Client: What chemical problem does this site on the bacterial stress-response A/B barrel domain-containing protein pose?

Consultant: It mixes hydrophobic side chains with lysines and acidic residues, so a binder must cover greasy surface while accommodating charges of both signs. All structures and outcomes here are computed, with no experiment behind them.

Client: The target is MITHVVMMKFKPEVCDNDIDELEALLDGLPDKIDEIQSYDFGRDLVGSDRSYNFALVSVFANRDTLKHYQEHPAHQVVVKKLGGMCEHIAVVDYRNAPYRQQDENEPDPLKRNDLFRRP

My starting minibinder is SNHEEEAFRLYRGLLDFAKMQRDKQRMARRAGRDVDPEISRMTDELIPLLERYIRLAEEGRGEEAARLYEEIDRKATELLLKIFPDI

What does L10D/F84M do?

Consultant: Binder L10 grazes target K80 and K81, while binder F84 rests against target V79 and I89. The mutant ranks far lower, with no reliable docked structure. A charge replacing leucine may be costly, but the mutations are not separated here.

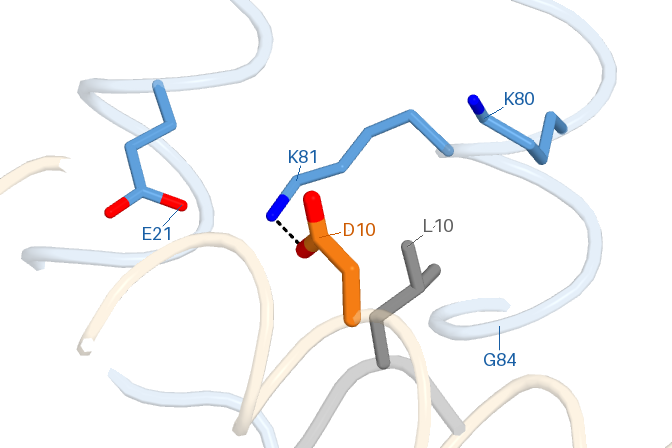
L10D near target E21, K80, K81 and G84, with the old side chain gray, the new one orange and target residues blue. In every panel, a dashed line is a polar contact in that particular model; the text counts only contacts that most of the models share.

Client: And E6S/D86A?

Consultant: Binder E6 lies against target E21, acid beside acid, and the backbone of binder D86 hydrogen-bonds to target Q70. The pair is predicted to weaken binding greatly, leaving the placement uncertain. Alanine could still make that backbone bond, so the contacts offer no clear explanation.

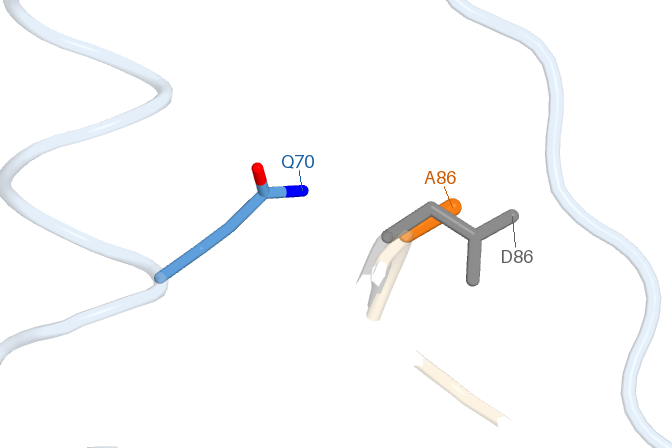
D86A with target Q70.

Client: What about F17M/L81K?

Consultant: Binder F17 only brushes target G83, and binder L81 leans on target Q76. This mutant ranks higher and becomes the best design so far. M17 now settles against G83, while K81 keeps the Q76 contact. Flexible methionine may fit the exposed glycine backbone better, and lysine suits a polar neighbor, though either could be responsible.

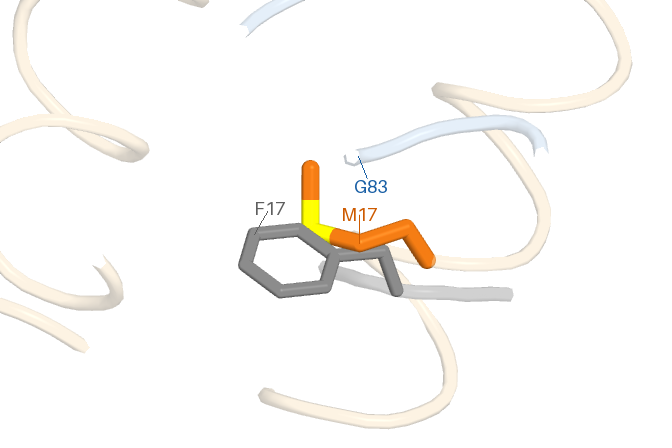
F17M with target G83.

Client: Suppose we add F84M alone?

Consultant: F84, in the binder's terminal loop, touches target I89. The mutation is predicted to stabilize the complex and is carried forward. Methionine keeps that contact, although binder I87 loses target V91. A pliable chain may fit more easily than a ring, but the contacts show no obvious gain.

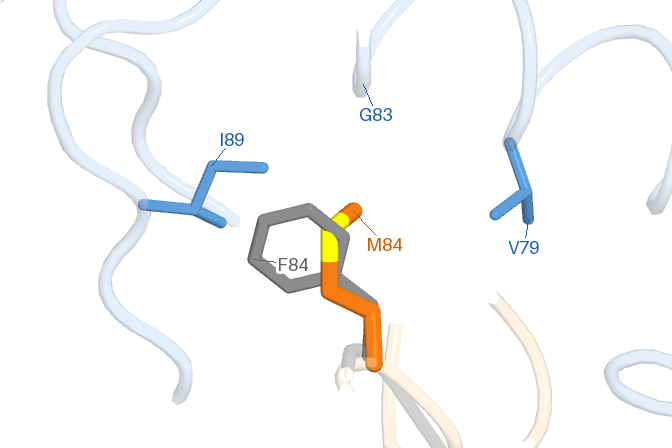
F84M with target V79, G83 and I89.

Client: How does Q21E fare?

Consultant: Binder Q21 has no lasting contact with the target. The ranking is essentially unchanged, so glutamine stays. Glutamate finds no partner either, which probably explains the indifference.

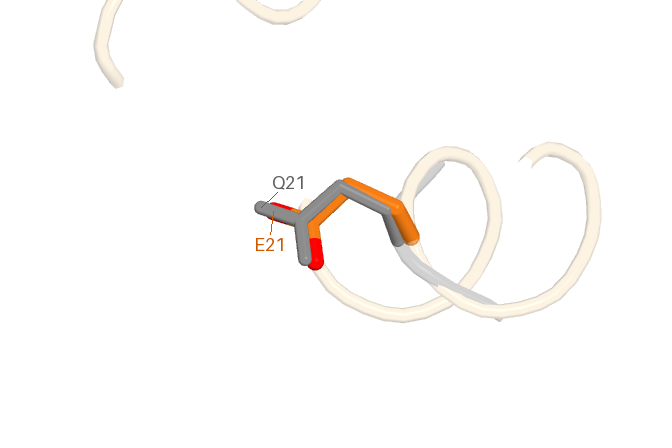
Q21E, with no target residue near enough to draw.

Client: And L80Q?

Consultant: L80, on the binder's third helix, sits against target V79 and K80. Predicted binding weakens sharply, and no trustworthy pose emerges. A polar amide is presumably a poor partner for valine and the hydrocarbon stem of lysine.

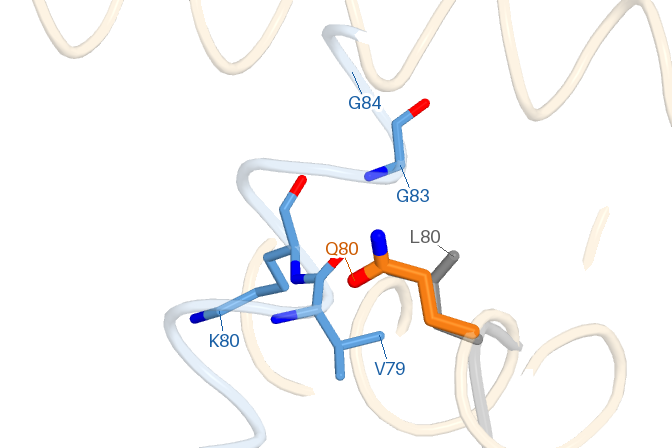
L80Q overlaid on the earlier design's pose, with target V79, K80, G83 and G84.

Client: What happens with G13D/M84F?

Consultant: Binder G13 makes a backbone hydrogen bond to target K11, and binder M84 touches target I89. The mutant ranks lower. The restored phenylalanine still meets I89, but D13 trades the K11 bond for contact with target G84, and binder R9 loses its salt bridge to target D18. Either mutation could contribute.

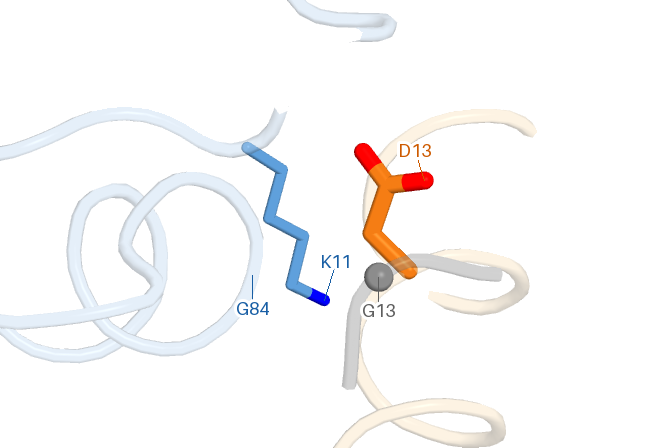
G13D with target K11 and G84.

Client: What about L14F/D16N?

Consultant: Binder L14 skims target K80, G83 and G84, while binder D16 sits near the like charge of target E13. Together they are predicted to destabilize the complex severely. F14 presses on K80, and N16 hardly reaches target K11 and E13. Binder E6, M17 and T77 lose their packing, so perhaps the larger ring pries the helices off the target.

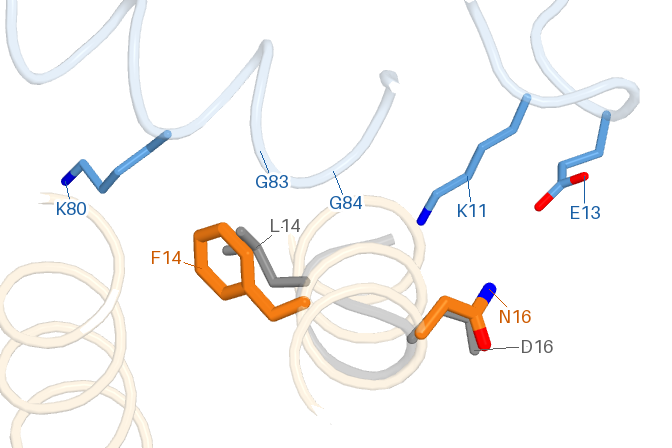
L14F/D16N with target K11, E13, K80, G83 and G84.

Client: And G13D by itself?

Consultant: Here only the glycine bonded to target K11 changes. It ranks below the best design so far. D13 touches target G84 but approaches the negative charge of target D18, whose salt bridge with binder R9 disappears. Crowding and repulsion plausibly outweigh the packing gained elsewhere.

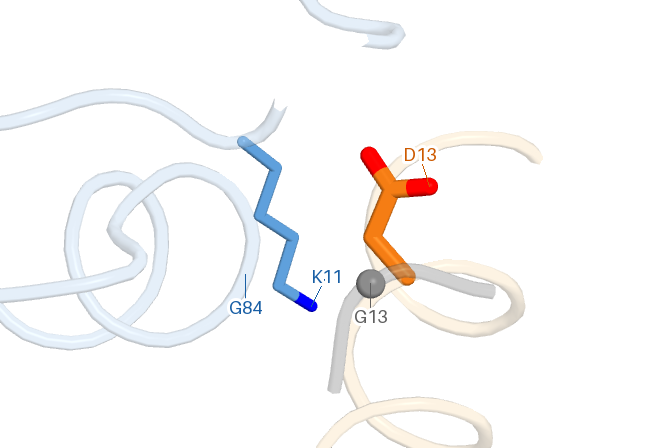
G13D with target K11 and G84.

Client: How about G13E/K81Q?

Consultant: Binder G13 holds that same K11 bond, and binder K81 lies on target Q76. Binding is predicted to weaken markedly. Like aspartate, E13 meets target G84 and sits near target D18, while Q81 scarcely reaches Q76. An acid again seems ill suited here, though K81Q may share the cost.

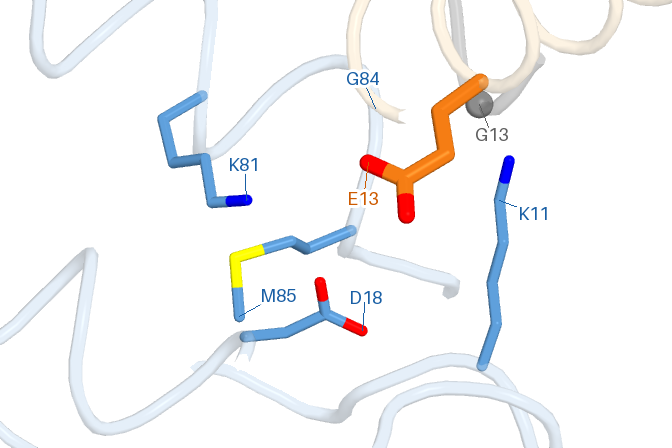
G13E with target K11, D18, K81, G84 and M85.

Client: And D73Y/D86Y?

Consultant: Binder D73 forms a salt bridge with target K80, and binder D86 has its backbone bond to target Q70. This mutant ranks much lower and has no dependable placement. Tyrosine cannot supply the salt bridge, and either ring might crowd the interface.

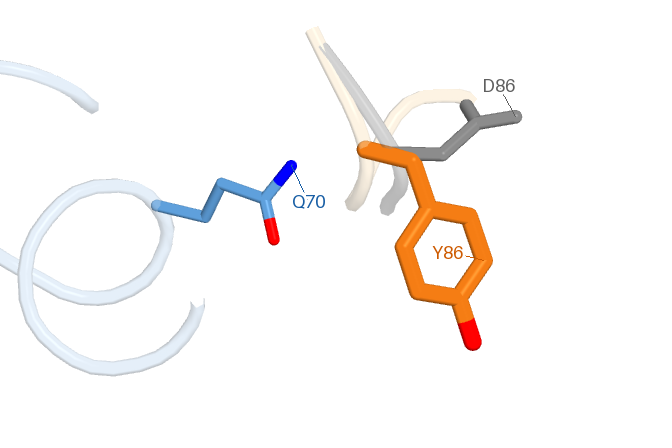
D86Y overlaid on the earlier design's pose, with target Q70.

Client: What does E6N do?

Consultant: Binder E6 rests against target E21 despite their matching charges. The mutation is predicted to destabilize the complex. Asparagine keeps the contact and adds a hydrogen bond to E21, which looks favorable, so the contacts do not explain the result.

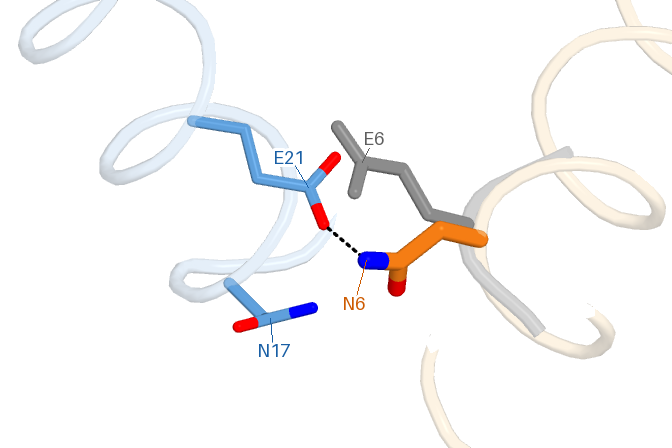
E6N with target N17 and E21.

Client: What about D16G/T77D?

Consultant: Binder D16 is near the acidic target E13, and binder T77 touches target Q76. The pair is predicted to strengthen binding, making this the best design so far. G16 just brushes target K11, while D77 lies against target K80 and takes over its salt bridge from binder D73. Binder L10 and D73 now pack against K80, and binder R9 exchanges its target D18 bridge for contact with target N17. Relieved repulsion and a better-placed acid could both help.

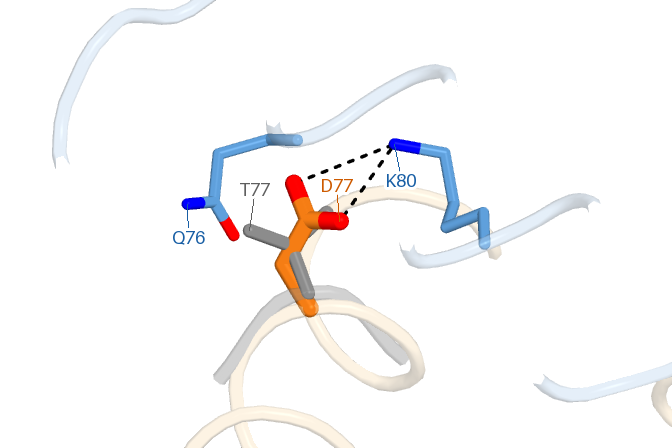
T77D with target Q76 and K80.

Client: And E6R/I47L?

Consultant: Binder E6 still adjoins target E21, while I47, on the binder's second helix, makes no steady contact. The ranking holds level, and neither is kept. R6 touches E21 without a salt bridge, and L47 stays clear of the target. Binder R9 regains target D18 as binder D77 loses packing on target K80, so gains and losses may cancel.

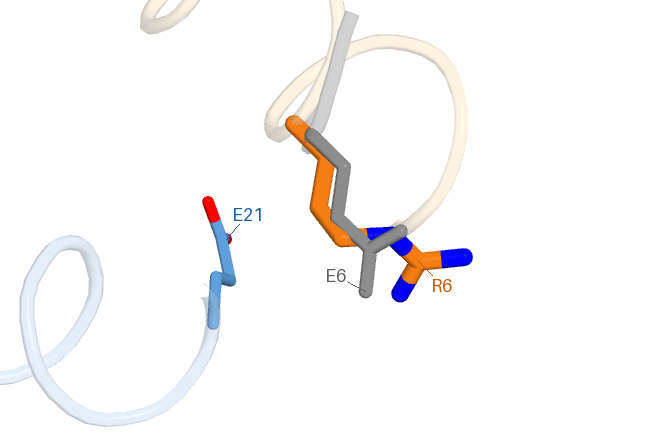
E6R with target E21.

Client: What about E6R/I87V?

Consultant: Besides the E6 contact with target E21, this involves binder I87, which touches target V79 and I89 and bonds through its backbone to target H75. Predicted binding hardly changes, so the design stays as it is. R6 again touches E21. V87 loses V79 but keeps I89 and H75, adding a backbone bond to target H4 that may offset its smaller size.

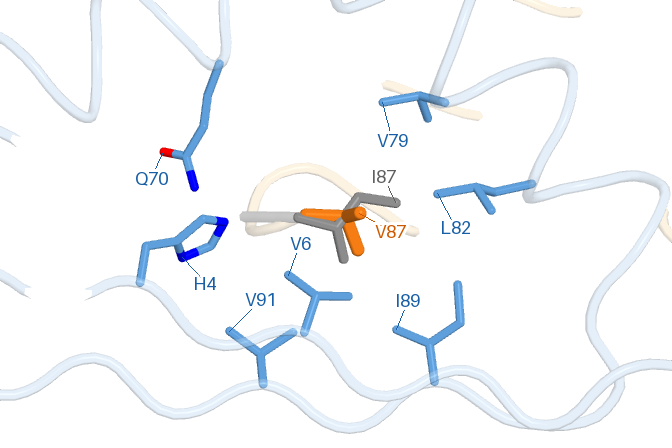
I87V with target H4, V6, Q70, V79, L82, I89 and V91.

Client: And M42R/I54V?

Consultant: Both lie on the binder's second helix, without persistent target contacts. The mutant ranks lower. Neither replacement reaches the target, yet binder L10 and D77 lose packing against target K80. Altered packing within the binder might be the indirect cause.

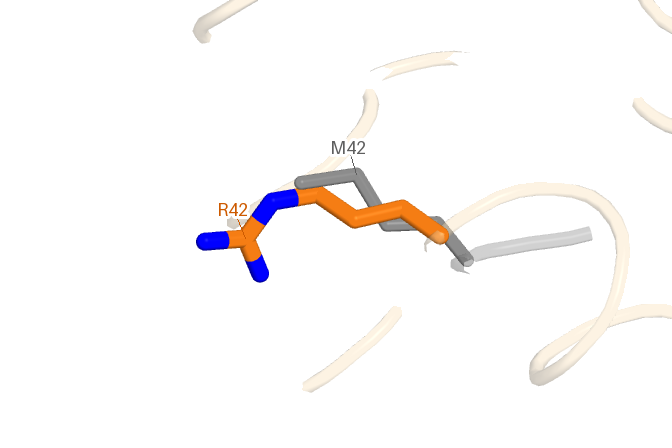
M42R, with no target residue within drawing range.

Client: How does L80A fare?

Consultant: Binder L80 covers target V79 and K80. Alanine is predicted to destabilize the complex greatly, and no convincing pose remains. Taken with glutamine, this suggests the position needs both bulk and hydrophobicity.

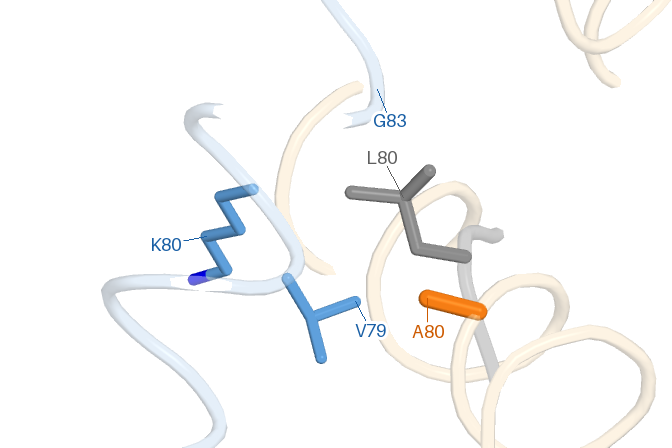
L80A with target V79, K80 and G83.

Client: And K19L/Q21E?

Consultant: Neither binder residue engages the target steadily. The mutant ranks about level and is not kept. L19 and E21 also stay out of contact, probably leaving little to gain.

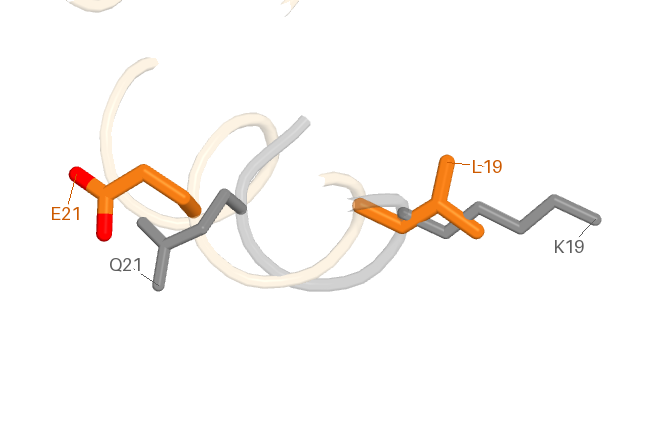
K19L/Q21E, with no target residue close enough to show.

Client: Which design is best overall?

Consultant: The one carrying D16G/F17M/T77D/L81K/F84M, which ranks far above the start and has a confidently predicted interface.

Its sequence is SNHEEEAFRLYRGLLGMAKMQRDKQRMARRAGRDVDPEISRMTDELIPLLERYIRLAEEGRGEEAARLYEEIDRKADELLKKIMPDI

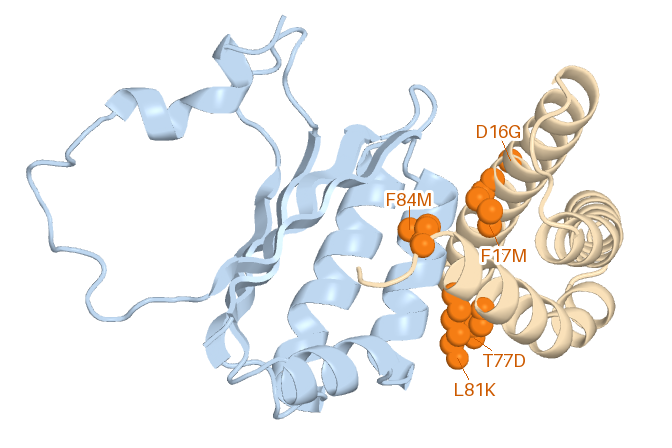
The final complex, with the target pale blue, the binder pale orange and side chains that differ from the start as orange spheres.

Client: So what does this target want from a binder?

Consultant: The predictions favor hydrophobic cover along the target helix from V79 to G83. Binder L80 is the clearest requirement, with L10 and L14 also against target K80 and M17 on target G83. Methionine is preferred to phenylalanine at binder 84, where it finally touches target L82 and G83. Binder I87 reaches target V79 and I89, though valine appears tolerable, and the loop's backbone bonds to target Q70 and H75.

For charge, they favor an acid facing target K80, as at binder 77, and no acid at binder 16, although those mutations come only as a pair. Binder R9 pairs with target E21.

They disfavor a small or polar residue at binder 80, acids in place of binder G13, and asparagine at binder 6. An acid at binder 10, a ring at 14 and replacements of D73 or D86 also warrant caution, though each appears only alongside another mutation.